# Reshaping a nanobody against a phage immunity protein

A methionine, with its flexible, greasy side chain, stands out on the helical face of this target, a phage immunity protein from Gammaproteobacteria. Here a nanobody was mutated against that face, each design building on the best so far, called the working design. All structures and effects on binding came from computation rather than experiment.

Target sequence: MLFKKRLKAIIREEGMSQKVFAEEIDVSLGAVEQYLSGKRIPAGDVIMKIVSHEQFKKYTMWLLTGDVEEDSDQVSPKPSTQEKCGLVSDDSEKEA

Starting nanobody: EVQLVESGGGLVQAGGSLRLSCVASGITKLSYLVAWYRQPPGNERDWVATIILDFIFEADSVKGRFTVSRDNAKNTLYLQMNSLEPEDTATYYCWDHSRDIWGQGTLVTVSS

Numbering runs sequentially along each chain, not by an antibody scheme. Mutations always belong to the binder.

## 1. Y32F and E58Y

Tyr32 in CDR1 lay against target Thr60, Met61 and Gln74, hydrogen-bonding to the last; Glu58 in CDR2 had no steady contact. Within the binder, Y32F with E58Y increased predicted affinity, and both were kept.

Phe32 retained all three neighbors without the hydrogen bond, while Tyr58 made no lasting contact. The ring may matter more than its hydroxyl, though neither mutation was tried alone.

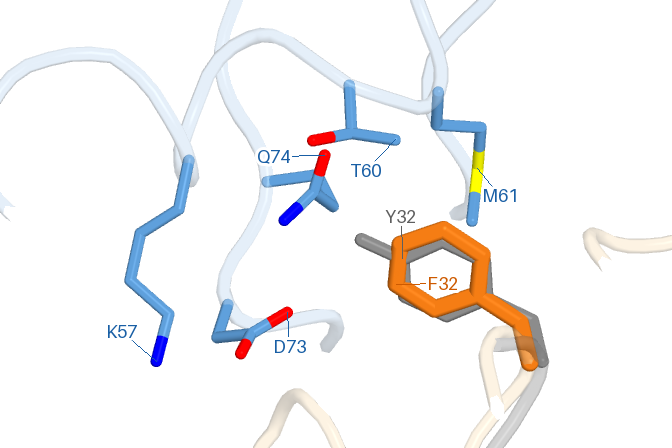
Y32F near target Thr60, Met61 and Gln74, with the old side chain gray, the new one orange and target residues blue. Here and below, any dashes link polar atoms that lie close in one sampled model; a bond that most other predictions lack is treated as absent in the text.

## 2. F32Q and T50S

Phe32 covered target Thr60, Met61 and Gln74, and Thr50 in CDR2 rested on target Met48. Carrying F32Q and T50S, the modelled complex appeared far less stable than the working design's.

Ser50 still reached Met48, but Gln32 only grazed target Met61 and Glu69. A polar amide probably could not replace the ring's broad surface.

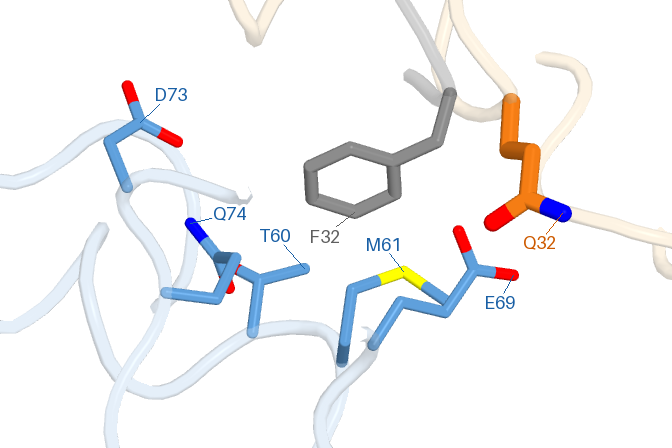
F32Q near target Thr60, Met61, Glu69 and Gln74.

## 3. F32S and L53I

Phe32 and the CDR2 residue Leu53 both leaned on target Met61. F32S with L53I made what was likely a much poorer binder.

Ser32 touched Met61 and hydrogen-bonded to target Glu69, but gave up Thr60 and Gln74. Ile53 slipped off Met61, and binder Leu33 left target Val51. The new bond apparently could not repay the lost packing.

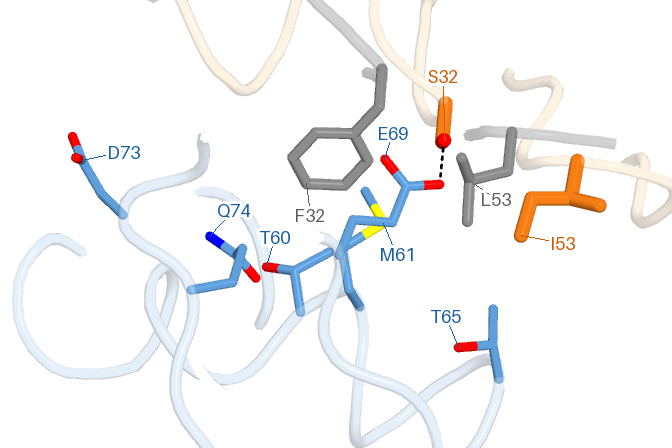
F32S and L53I near target Met61, Thr65 and Glu69.

## 4. A35L, F57Y and D100Y

Ala35 in CDR1 brushed target Met48, Phe57 in CDR2 lay on target Gly44, and Asp100 in CDR3 sat near the like-charged target Glu54. With A35L, F57Y and D100Y, the predicted interaction suffered badly.

Tyr57 added target Ile47 and Tyr100 met target Lys57 and Asp73, while Leu35 still only brushed Met48. However, the nanobody shifted, and Phe32 lost target Thr60 and Gln74. The added bulk may have displaced it.

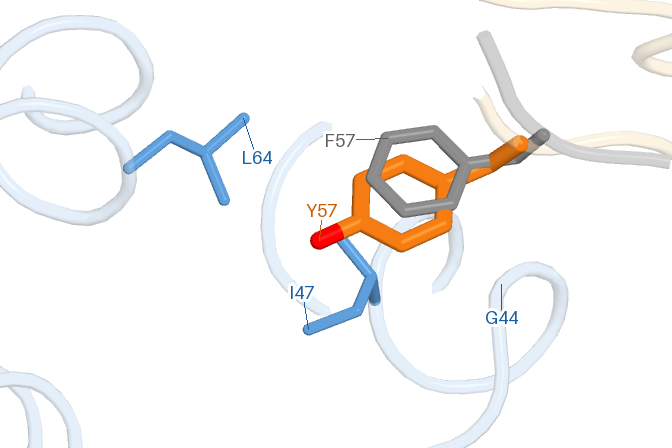
F57Y near target Gly44, Ile47 and Leu64.

## 5. D54R and S98K

Asp54 in CDR2 had no steady partner, and Ser98 in CDR3 skimmed target Asp73. Introduced together, D54R and S98K improved predicted affinity and joined the working design.

Lys98 settled against Asp73, while Arg54 lightly touched target Thr65. Extra positive charge plausibly suited the acidic loop carrying Asp73.

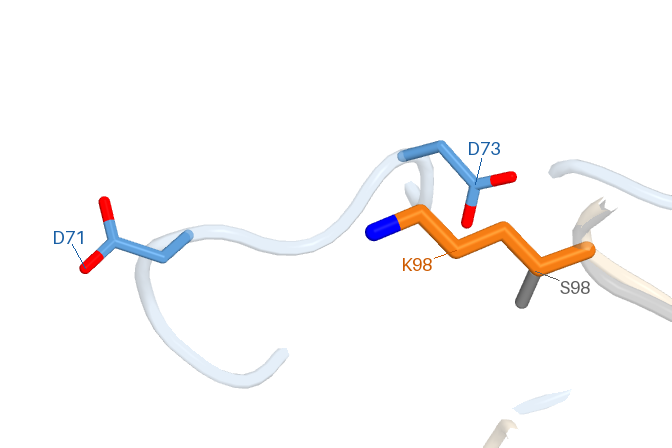
S98K near target Asp71 and Asp73.

## 6. R54G and F55M

Arg54 grazed target Thr65, and its neighbor Phe55 rested on target Leu64. R54G with F55M decreased the binder's predicted affinity.

Met55 held Leu64, but Gly54 had no steady contact and binder Phe57 lost target Ile47. A more flexible CDR2 may have supported its contacts less well.

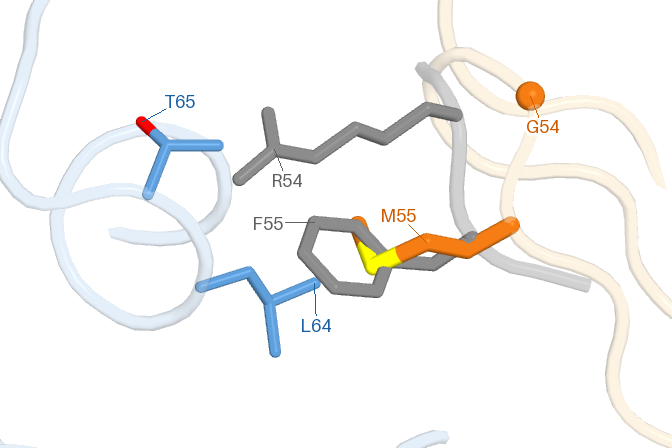
F55M and R54G near target Leu64 and Thr65.

## 7. T50N, I52V and F55I

In CDR2, Thr50 met target Met48, while Ile52 and Phe55 shared target Leu64. Carrying T50N, I52V and F55I, the complex appeared much less stable in the model.

Asn50 and Val52 kept their partners, but Ile55 scarcely reached Leu64 and binder Phe57 left target Gly44. Smaller side chains probably left this hydrophobic patch underfilled.

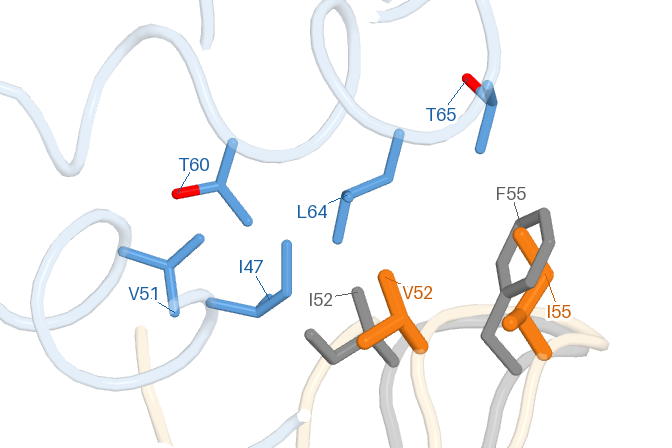
I52V and F55I near target Val51, Thr60 and Leu64.

## 8. F32A and L53Y

Phe32 spanned target Thr60, Met61 and Gln74, while Leu53 now only skimmed target Met61 and Thr65. F32A with L53Y was predicted to be a far poorer binder than the working design.

Tyr53 pressed against both its neighbors, but Ala32 lost steady contact altogether. A ring at 53 seemingly could not substitute for one at 32.

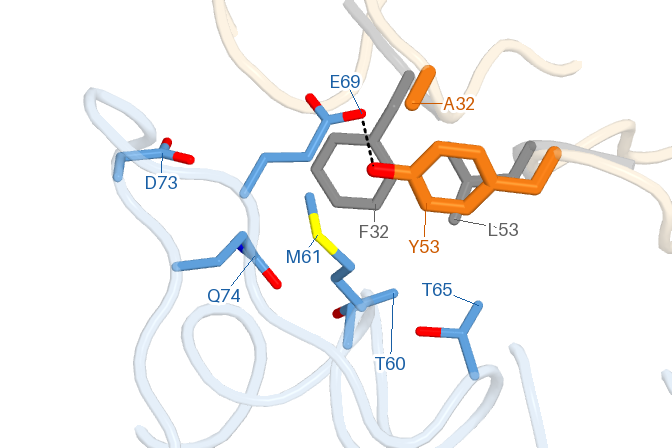
L53Y and F32A near target Thr60, Met61, Thr65 and Gln74.

## 9. F32Y and K98E

Phe32 had its usual three partners, and Lys98 lay against target Asp73. With F32Y and K98E, the computed interaction suffered.

Tyr32 regained the hydrogen bond to target Gln74 but lost target Thr60. Glu98 left Asp73, as expected if like charges repelled. Either change could have contributed.

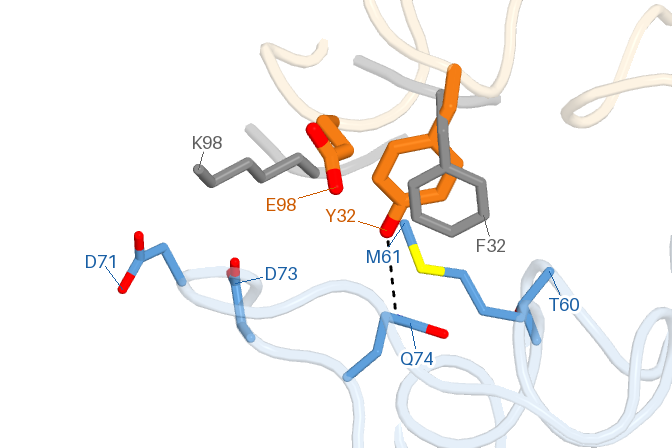
F32Y and K98E near target Thr60, Asp73 and Gln74.

## 10. R54H and F57R

Arg54 brushed target Thr65, and Phe57 covered target Gly44 and Ile47. Introducing R54H and F57R severely compromised predicted affinity.

Neither new residue found a steady partner, and binder Phe55 lost target Leu64. Glycine leaves an open spot on a helix, which probably suited a flat ring better than a charged chain.

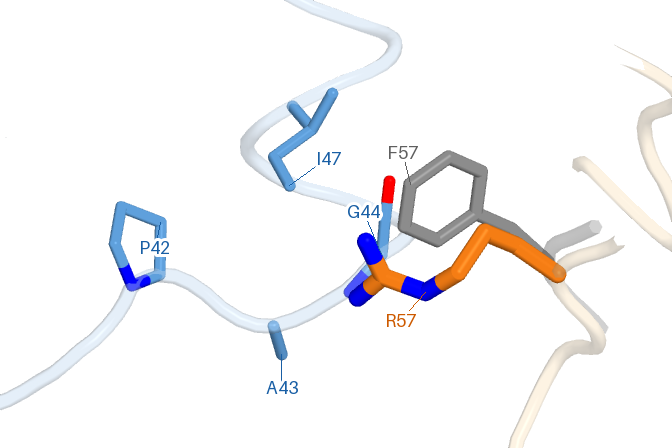
F57R near target Gly44 and Ile47.

## 11. F32Y and L53V

Phe32 lay on target Thr60, Met61 and Gln74, with Leu53 at the fringe of target Met61 and Thr65. F32Y with L53V sharply decreased predicted affinity.

Tyr32 again bonded to Gln74 and lost Thr60, while Val53 had no steady contact. The drop exceeded that in design 9, hinting that even leucine's light touch was useful.

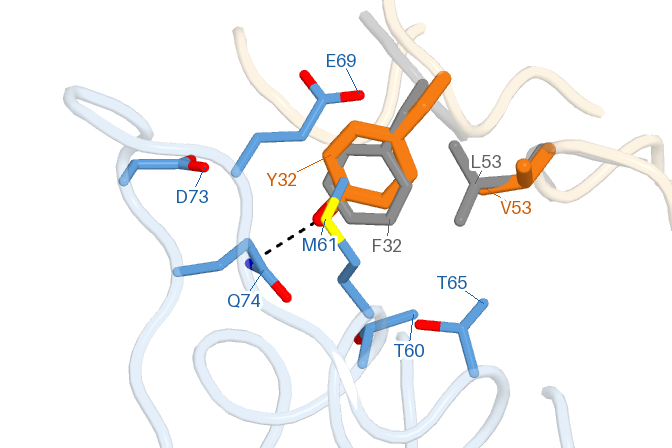
F32Y and L53V near target Thr60, Met61, Thr65 and Gln74.

## 12. H97Q and D100G

His97 in CDR3 hydrogen-bonded to the backbone of target Val51 and met target Lys57 through packing and a backbone hydrogen bond. Asp100 remained near target Glu54. Carrying H97Q and D100G, the modelled complex appeared about as stable as the working design's, which was retained.

Gln97 kept the Val51 bond and Lys57 packing but lost the Lys57 bond. Gly100 removed the like-charge pairing, and binder Ile52 gained target Val51 and Thr60. Gains and losses may have cancelled.

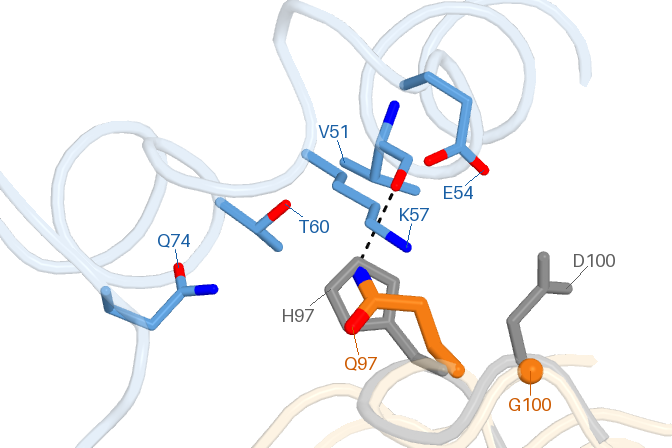
H97Q and D100G near target Val51, Glu54 and Lys57.

## 13. L53F and K98R

Leu53 grazed target Met61 and Thr65, and Lys98 rested on target Asp73. L53F with K98R yielded a likely poorer binder.

Phe53 packed against both its neighbors, and Arg98 traded Asp73 for a hydrogen bond to the backbone of target Asp71. Binder Phe57 lost target Ile47, perhaps outweighing those new contacts.

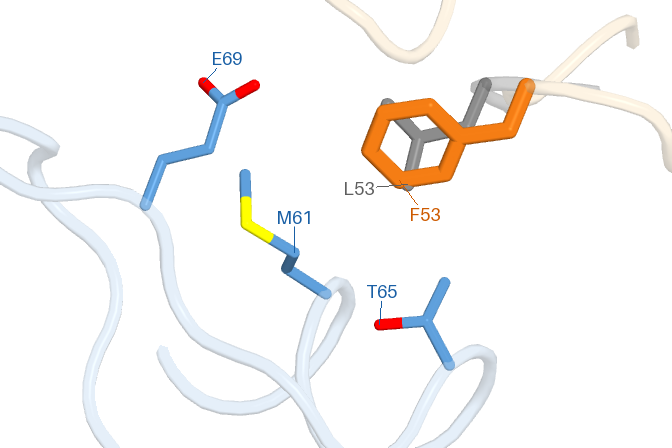
L53F near target Met61, Thr65 and Glu69.

## 14. F32L and H97E

Phe32 covered target Thr60, Met61 and Gln74, while His97 bonded to target Val51 and Lys57. With F32L and H97E, the predicted interaction suffered greatly.

Leu32 reached only Gln74, suggesting that hydrophobicity without a ring was insufficient. Glu97 formed a salt bridge with Lys57 but lost the Val51 bond, presumably because a carboxylate cannot donate to a backbone carbonyl.

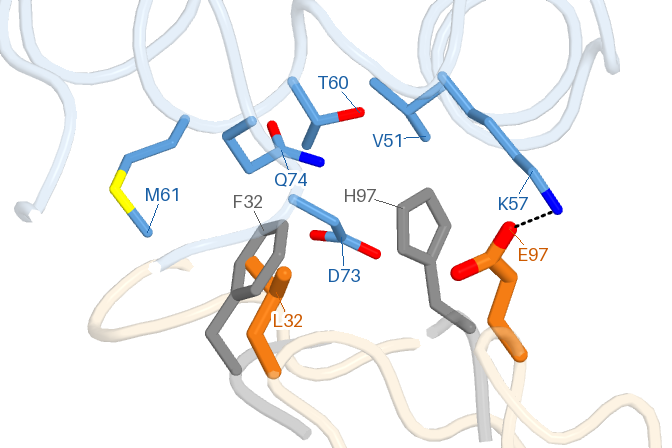
F32L and H97E near target Val51, Lys57, Met61 and Gln74.

## 15. L53F and F57Y

Leu53 skimmed target Met61 and Thr65, and Phe57 lay on target Gly44 and Ile47. Introduced together, L53F and F57Y compromised predicted affinity.

Phe53 made fuller contact and Tyr57 kept both partners, so the contacts did not explain the decline.

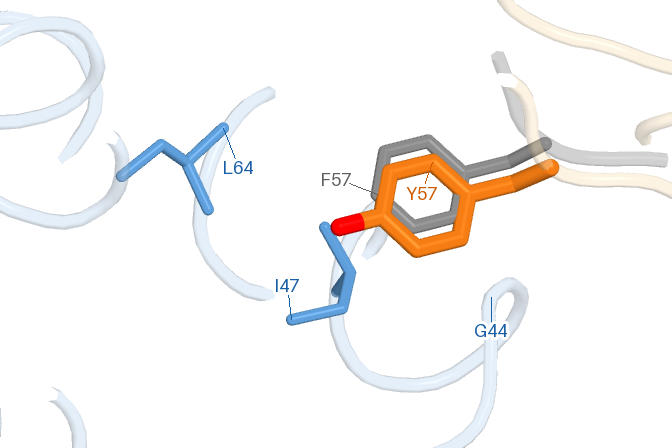
F57Y near target Gly44, Ile47 and Leu64.

## 16. L53D and F57S

Leu53 bordered target Met61 and Thr65, while Phe57 covered target Gly44 and Ile47. L53D with F57S greatly decreased predicted affinity.

Asp53 had no steady partner, Ser57 merely brushed Gly44, and binder Phe55 lost target Leu64. Small polar residues probably left the nonpolar surface uncovered.

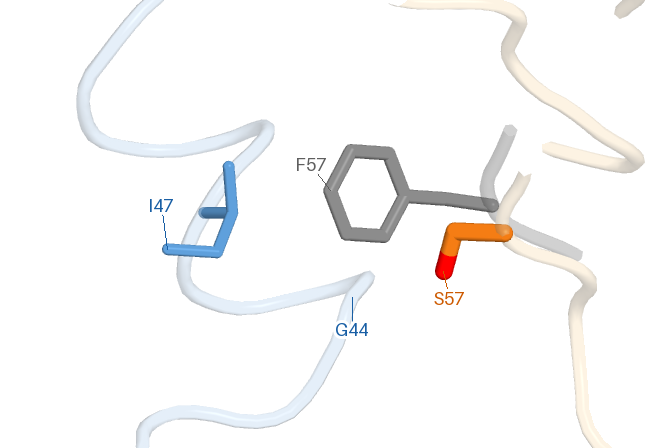
F57S near target Gly44 and Ile47.

## 17. I56L, H97R and D100N

Ile56 in CDR2 had no steady contact, His97 bonded to target Val51 and Lys57, and Asp100 sat near target Glu54. Carrying I56L, H97R and D100N, the modelled complex appeared more stable, and all three were kept.

Arg97 left Lys57 but hydrogen-bonded to both the Val51 backbone and target Thr60. Leu56 and Asn100 had no steady partners. Binder Ile52 gained Val51 and Thr60, and Phe57 gained target Leu64, although binder Trp95 lost target Ser52. Arginine's reach and the removal of a repulsive charge may both have helped, but design 12 also removed that charge without a net gain.

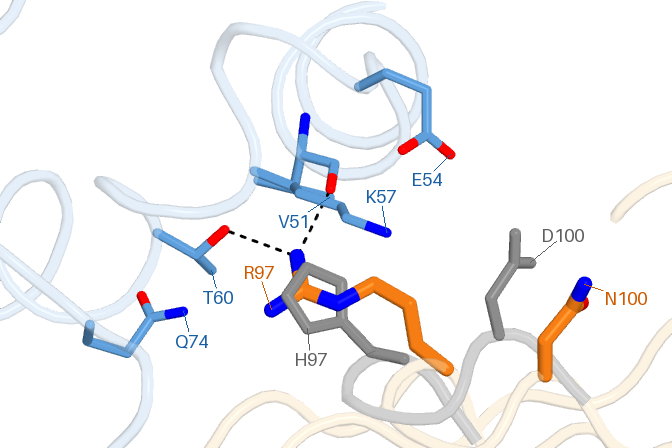
H97R and D100N near target Val51, Glu54, Lys57 and Thr60.

## What this target wants

Design 17 was the best overall, carrying Y32F, D54R, I56L, E58Y, H97R, S98K and D100N. It was predicted to bind far better than the starting nanobody, with a confidently modelled interface.

Final nanobody: EVQLVESGGGLVQAGGSLRLSCVASGITKLSFLVAWYRQPPGNERDWVATIILRFLFYADSVKGRFTVSRDNAKNTLYLQMNSLEPEDTATYYCWDRKRNIWGQGTLVTVSS

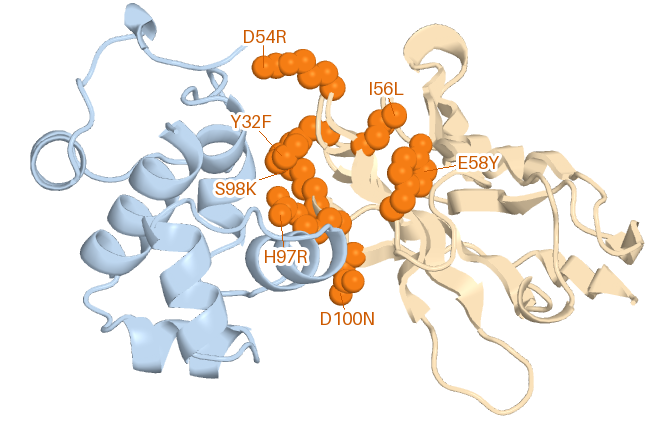
The final complex, with the target pale blue, the binder pale orange and side chains that differ from the start as orange spheres.

The predictions favor hydrophobic coverage of the target's helices. Binder position 32 appears to need a ring, preferably phenylalanine, over target Thr60, Met61 and Gln74. Binder Phe57 covers target Gly44, Ile47 and Leu64, with Ile52 and Phe55 also meeting Leu64 and Leu53 meeting Met61. Binder Trp47 and Thr50 lie on target Met48, and Leu33 on target Val51, though Trp47 and Leu33 were never varied.

Around that core, the predictions favor a hydrogen-bond donor at binder position 97 for the target's Val51 backbone, a neutral residue at 100, and positive residues at 54 and 98. In the final model, Arg54 bonded to the backbone of target Glu95 and Ala96, although Lys98 was no longer among the main contacts.

The predictions argue against small or strongly polar residues at binder positions 32 and 57, shrinking the hydrophobic side chains of CDR2, rings at 53, and acids at 97 or 98. Because mutations always came in groups, each of these preferences remains an inference.